The binder covered an acidic surface of an acyl carrier protein from Bacillota, made of helices and neighbouring loops, with a few nonpolar side chains among the carboxylates.

Target sequence: MTTFERVKNIIVDSLSCDADQVTLEANLKEDLDADSLEAVELIMAIEDEFGIEIPDEVSTTISTVQQIVDYIDQNA

The starting design was a 72-residue minibinder that met this surface with two helices: DSEEEEVRRKIERLIRRFIFLVAHLRNVFRAYKRSGGHPDAREFMRRLKRILSLMDRLLNRLERILAEAEAQ

The two are predicted to dock like this:
Amino acid sequence: MTTFERVKNIIVDSLSCDADQVTLEANLKEDLDADSLEAVELIMAIEDEFGIEIPDEVSTTISTVQQIVDYIDQNA
Amino acid sequence: DSEEEEVRRKIERLIRRFIFLVAHLRNVFRAYKRSGGHPDAREFMRRLKRILSLMDRLLNRLERILAEAEAQ
Repeated sequence: MTTFERVKNIIVDSLSCDADQVTLEANLKEDLDADSLEAVELIMAIEDEFGIEIPDEVSTTISTVQQIVDYIDQNA
Repeated sequence: DSEEEEVRRKIERLIRRFIFLVAHLRNVFRAYKRSGGHPDAREFMRRLKRILSLMDRLLNRLERILAEAEAQ
């Protein structure tokens, strides 16, 4: 599975949103309705899946699915 | 050394996330008080369970980090 497909599965599970809503361009807050608590939950799920650590400075700047995928590809 | 500093950074990050969750727990409690003790029970329990689950996951991560540090 691609990085995007793995991230998409995590987002669908964590946010309980429709798979069709999860595109690379999707904004976590604006398009997928993530609140600050859900954002932390998603970041932790990403860290566990990919065996990486996302610093808080980075996680607070992430707004789109693409940015998550890019971080993973550069750090995992 | 850089290995010890890395472990310290990991621990500090987890502590900050835990403090963030405590702030959310306080907000749930404030909402309960504002309702006069009559919150929407399903929403109250849902929020509480979610926060506690995340706290448990943070504690499990901390235990793993400490166990790895001890093994080295």

All structures and binding changes described here came from computer prediction, not from the lab. Each candidate was made from the best design so far and compared with it.

The first candidate changed L to D at position 54, in the binder's second helix, where the leucine lay against the target's L37 and E41. Here the substitution lowered predicted binding. The aspartate touched the target's E41 and M44, bringing its negative charge close to that of E41. Repulsion and the loss of nonpolar surface probably both contributed, and the leucine stayed.

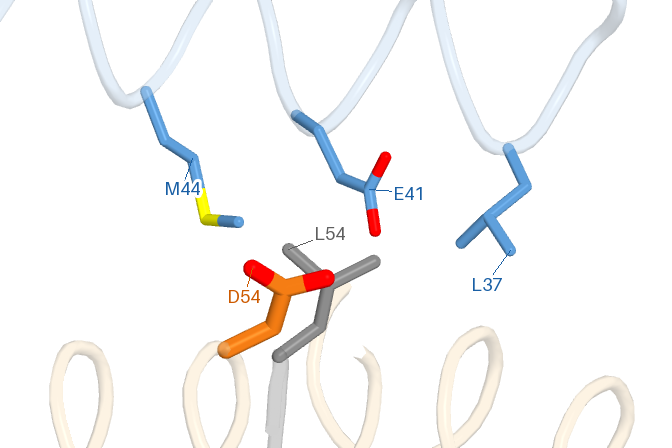
L to D at position 54 near the target's L37, E41 and M44, with the old side chain gray, the new one orange and target residues blue. In every panel, a dashed line is a polar contact in that particular model; the text counts only contacts that most of the models share.

Next came R to M at position 17, in the first helix. The arginine formed salt bridges with the target's E47 and D56 and a hydrogen bond to the backbone of its I54. Owing to this substitution, the modelled complex weakened. Methionine rested on the target's M44, and the binder's R13 took over the arginine's partners, while its K10 lost the target's E53. That rearrangement apparently could not replace a positive charge at 17, so the arginine was kept.

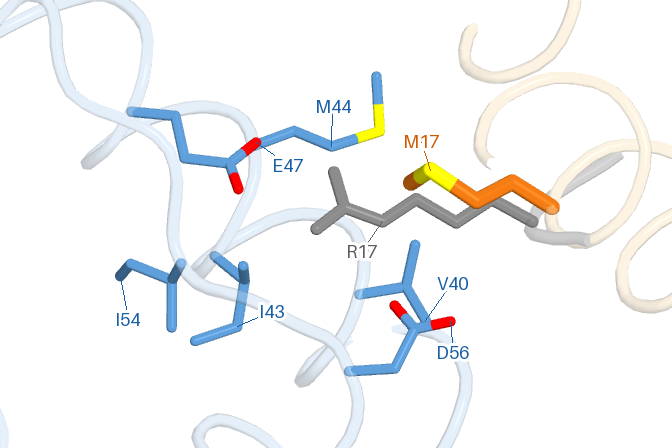
R to M at position 17, with the target's V40, I43, M44, E47, I54 and D56.

Another candidate changed R to K at position 17, the same residue that linked the target's E47, I54 and D56. The prediction for lysine: a worse binder. It kept only the salt bridge to D56. Charge alone seemed insufficient, probably because arginine's broad guanidinium group can reach several partners at once more easily than lysine's amine. Arginine again stayed.

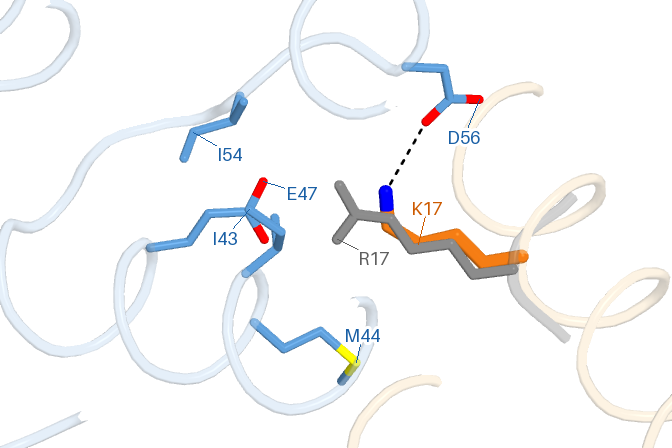
R to K at position 17, with the target's I43, M44, E47, I54 and D56.

One helical turn earlier, R to S at position 13 replaced an arginine paired with the target's E53. This substitution had essentially no effect on predicted binding. Serine hydrogen-bonded to the target's D56, and the binder's K10 lost its salt bridge to E53. The new bond may have offset the losses, or those pairs may have contributed little. With no gain, the serine was not adopted.

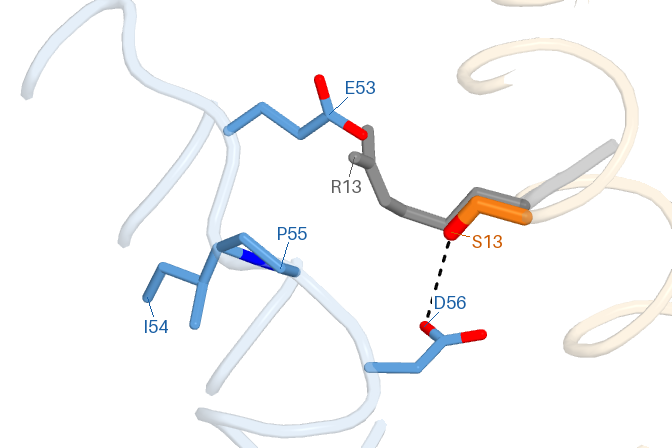
R to S at position 13, with the target's E53, I54, P55 and D56.

The next candidate combined D to S at position 1 with H to L at position 24. The terminal aspartate had no steady target contact, while the histidine, in the first helix, hydrogen-bonded to the target's S36 and touched its L37. In this variant, the binder's predicted hold on the target was stronger. S1 made no steady contact, L24 retained the contact with L37 without the hydrogen bond, and the binder's R47 gained a salt bridge to the target's D35. Leucine plausibly suited its nonpolar neighbour, but neither substitution was tested alone. Both were carried forward.

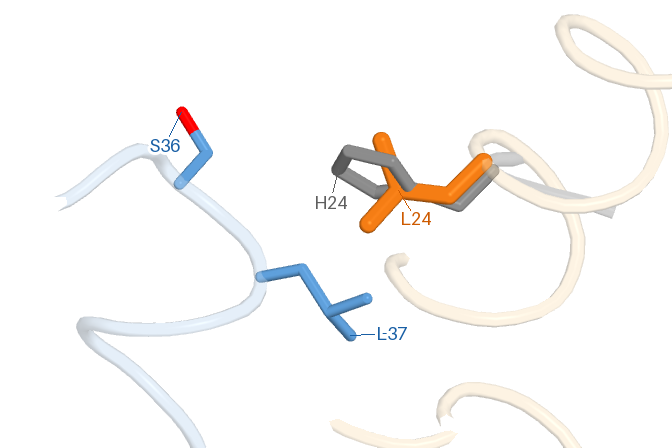
H to L at position 24, with the target's S36 and L37.

In the second helix, E replaced a leucine that leaned on the target's M44: L to E at position 58. The substitution appeared to impair predicted binding severely. No reliable arrangement of the complex emerged, so new contacts could not be read. A carboxylate is a poor partner for methionine, especially on an acidic surface, which probably explained the result. The leucine was retained.

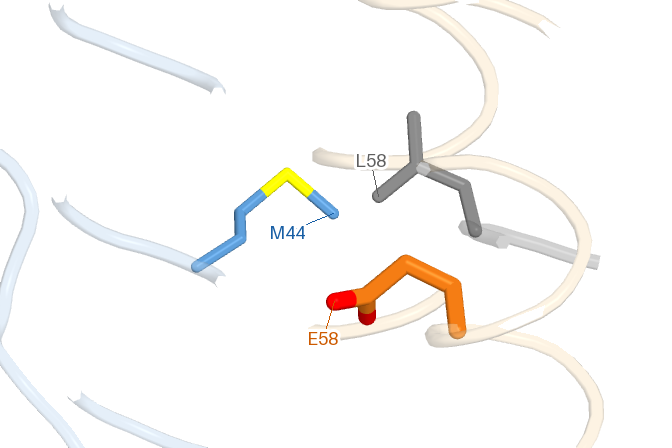
L to E at position 58, with the target's M44.

Beside it, R to K at position 57 altered a residue that by then only grazed the target's E41, M44, A45 and D48. Here the substitution raised predicted binding. Lysine merely brushed M44, so the contacts did not explain the gain. This candidate became the best design so far.

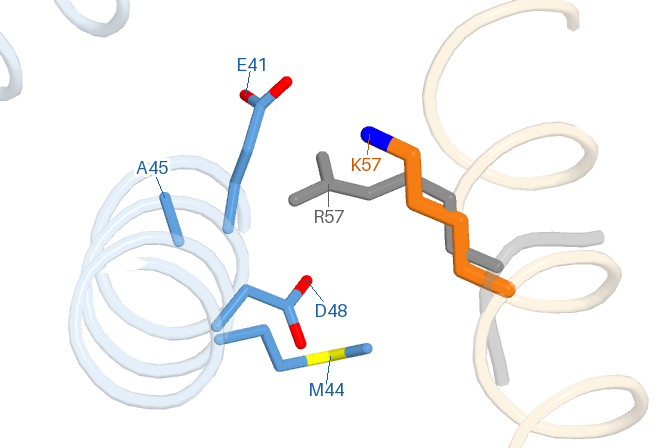
R to K at position 57, with the target's E41, M44, A45 and D48.

Then came L to K at position 21, where the first helix made only glancing contact with the target's L37. Owing to this substitution, the modelled complex weakened greatly. The binder could no longer be placed with confidence. Lysine may have put a charge into nonpolar surroundings or disturbed the binder's own helix packing, showing how a residue with little target contact could still matter. It was discarded.

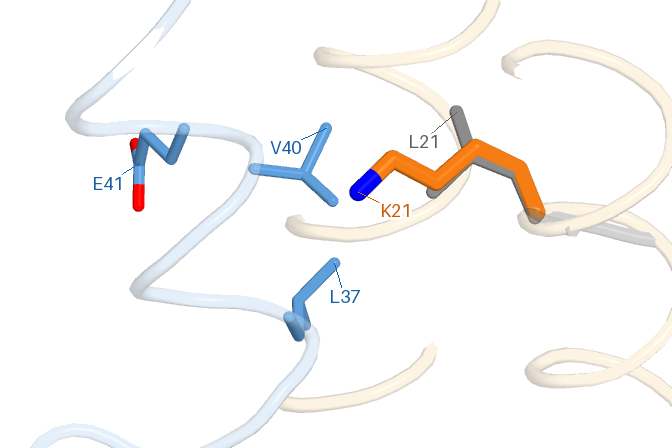
L to K at position 21, laid onto the earlier design's pose, with the target's L37, V40 and E41.

Two substitutions in the second helix followed together, I to A at position 51 and R to Q at position 61. The isoleucine sat against the target's L37. The arginine lay along the target's M44, hydrogen-bonded to its backbone, and formed salt bridges with its E47 and D48. The prediction for the pair: a far worse binder. There was no dependable bound structure to inspect. Losing nonpolar bulk at 51, charge at 61, or both could have been responsible, and neither change was kept.

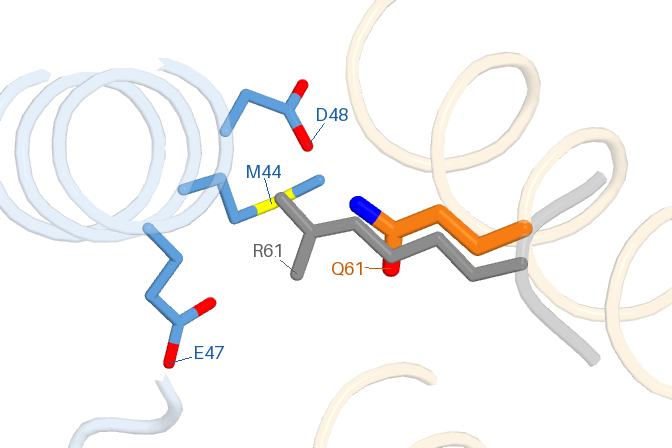
R to Q at position 61, with the target's M44, E47 and D48.

With L to G at position 58, the leucine on the target's M44 was varied again. This substitution sharply weakened predicted binding. As with glutamate, the binder's placement was uncertain. Glycine adds no charge, so the shared cause was probably the loss of nonpolar contact with M44, perhaps compounded by glycine's tendency to destabilize helices. Leucine remained.

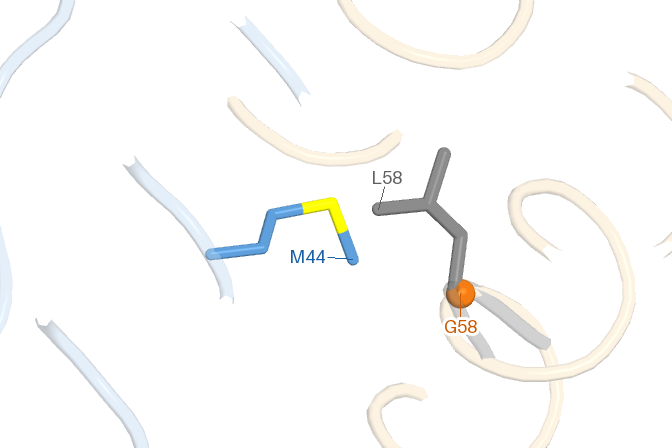
L to G at position 58, laid onto the earlier design's pose, with the target's M44.

Back in the first helix, K to R at position 10 changed a lysine that lay against the target's E53 and formed a salt bridge with it. In the arginine variant, the binder's predicted hold was stronger. The same kinds of contact persisted. Guanidinium may have paired with the carboxylate in a better geometry, though the contacts alone did not show why. R10 joined the best design so far.

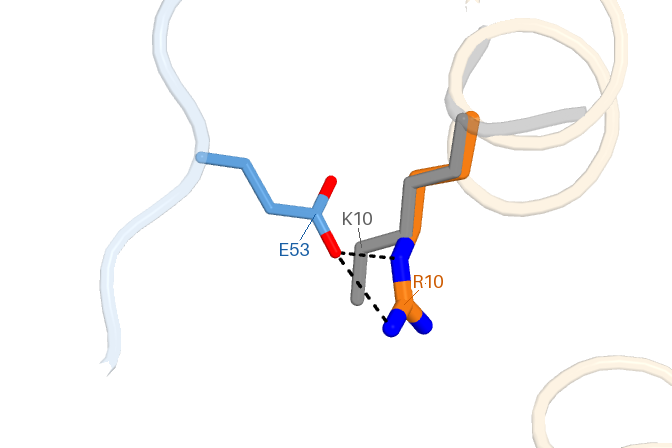
K to R at position 10, with the target's E53.

The following candidate changed R to Y at position 47, in the second helix, where the arginine paired with the target's D35 and touched its L37. The substitution appeared to impair predicted binding. Tyrosine kept the L37 contact but could form no salt bridge, the likely cost. The binder's R50 also lost its hydrogen bond to the target's S14 backbone and its close fit against E38. Tyrosine was not adopted.

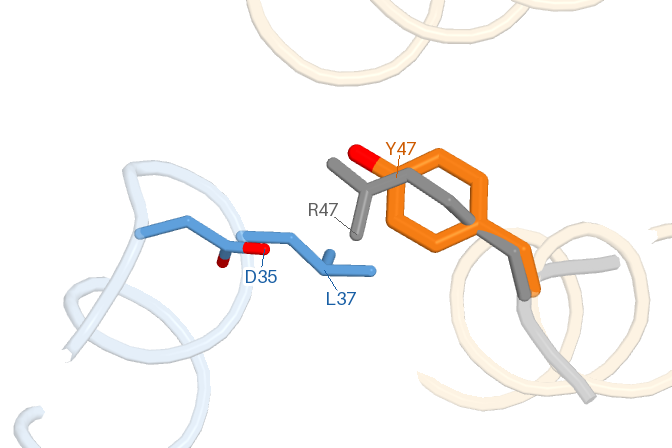
R to Y at position 47, with the target's D35 and L37.

R to Y at position 47 was then paired with M to Q at position 55. The arginine contacted the target's D35 and L37, whereas the methionine had no lasting target contact. Here the substitutions lowered predicted binding. Y47 again touched L37 without the bridge to D35, and Q55 made no steady contact. The tyrosine seemed enough to account for the decline, and both were dropped.

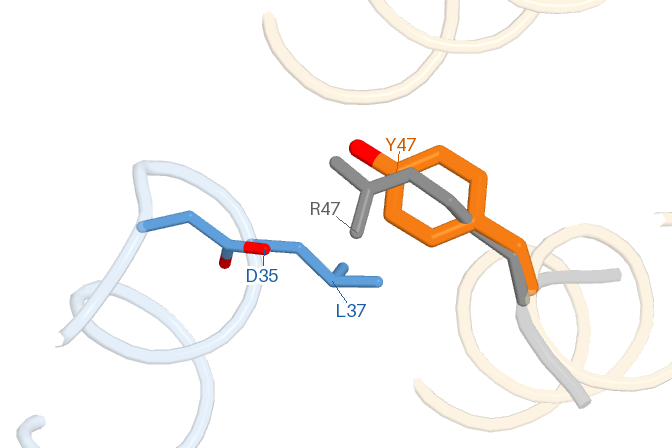
R to Y at position 47 in the candidate also carrying Q55, with the target's D35 and L37.

Another pairing joined R to Y at position 47, still facing the target's D35 and L37, with E to A at position 70, a site without steady target contact near the binder's end. Owing to these substitutions, the modelled complex weakened. A70 stayed clear of the target, and Y47 kept only L37. The missing salt bridge was common to all the tyrosine variants, supporting a role for charge at 47. Neither substitution was retained.

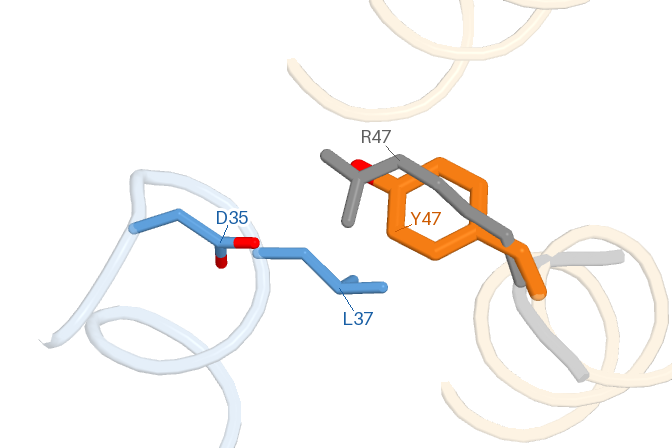
R to Y at position 47 in the candidate also carrying A70, with the target's D35 and L37.

R to L at position 61 replaced only the arginine that spanned the target's M44, E47 and D48. The prediction for leucine: a much worse binder. It made no steady target contact, even with M44, although the binder's R13 gained a bridge to E47 and its K57 settled against M44. The site seemed to need arginine's reach and charge, consistent with the earlier glutamine-containing candidate. R61 stayed.

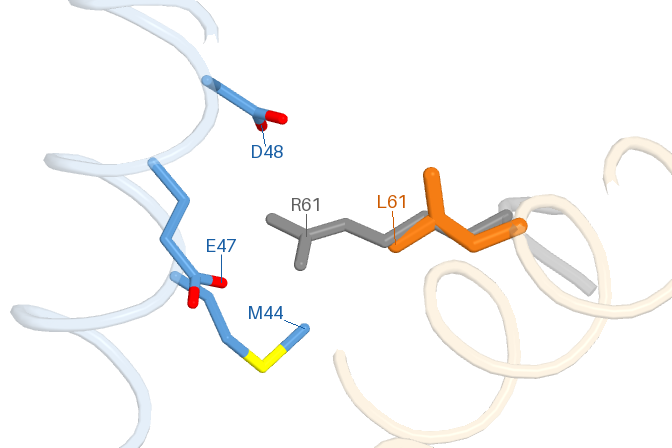
R to L at position 61, with the target's M44, E47 and D48.

V to A at position 28 shortened a first-helix residue with no persistent target contact. This substitution left predicted binding about the same, and was not carried forward. Alanine likewise stayed off the target. The binder's R50 lost its S14 hydrogen bond and its close fit against E38 while gaining contact with L37, and L24 reached the target's S36. Those R50 contacts therefore seemed exchangeable at little cost.

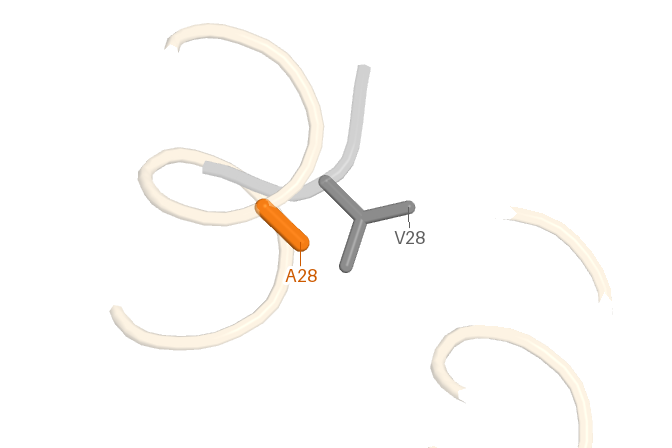
V to A at position 28, with no target residue close enough to be drawn.

R to M at position 17 was tried again in the updated design, where the arginine still engaged the target's E47, D56 and I54 backbone. In this variant, the binder's predicted hold was far weaker. Methionine again lay on the target's M44, and the binder's R13 picked up E47 and the I54 backbone. As before, a neighbour apparently could not make up for the lost arginine, which was kept.

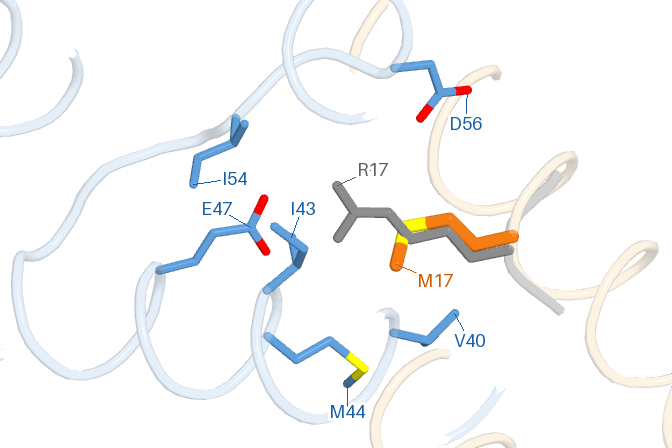
R to M at position 17 in the updated design, with the target's V40, I43, M44, E47, I54 and D56.

The best design overall thus carried D to S at position 1, K to R at position 10, H to L at position 24 and R to K at position 57. It was predicted to bind far better than the start, with a confidently modelled interface.

Final sequence: SSEEEEVRRRIERLIRRFIFLVALLRNVFRAYKRSGGHPDAREFMRRLKRILSLMDKLLNRLERILAEAEAQ

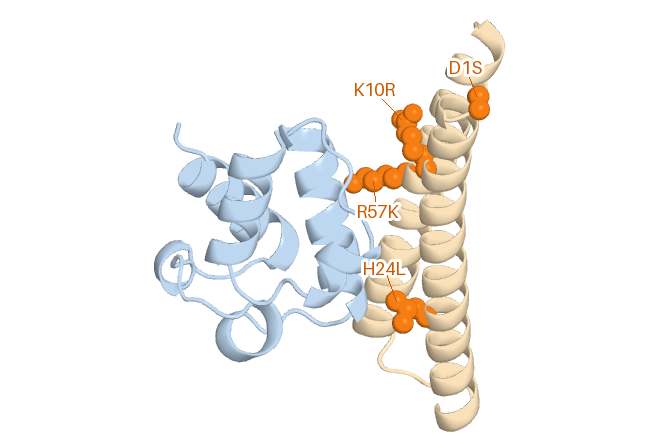
The whole final complex, with the target pale blue, the binder pale orange and side chains that differ from the start as orange spheres.

The predictions favored a nonpolar centre bordered by arginines. At the centre, the binder's L54 and L58 covered the target's M44, while L24 and I51 met its L37, although those two were never varied alone. Leucine was also preferred to lysine at binder position 21. The binder's F20 lay on the target's S36 and V40, but its importance went untested.

Around that centre, the predictions favored arginine at binder position 17 for the target's E47, D56 and I54 backbone, at 61 for E47 and D48, at 47 for D35, and at 10 for E53. The binder's R16 and R50 added salt bridges but were never substituted. Position 13 tolerated serine, position 28 tolerated alanine, and the peripheral position 57 did better with lysine. The changes to avoid, by these predictions, were charged residues at 21, 54 or 58 of the kinds tried, stripping the side chain from 58, neutral replacements at 17, 47 or 61, and even the conservative lysine at 17.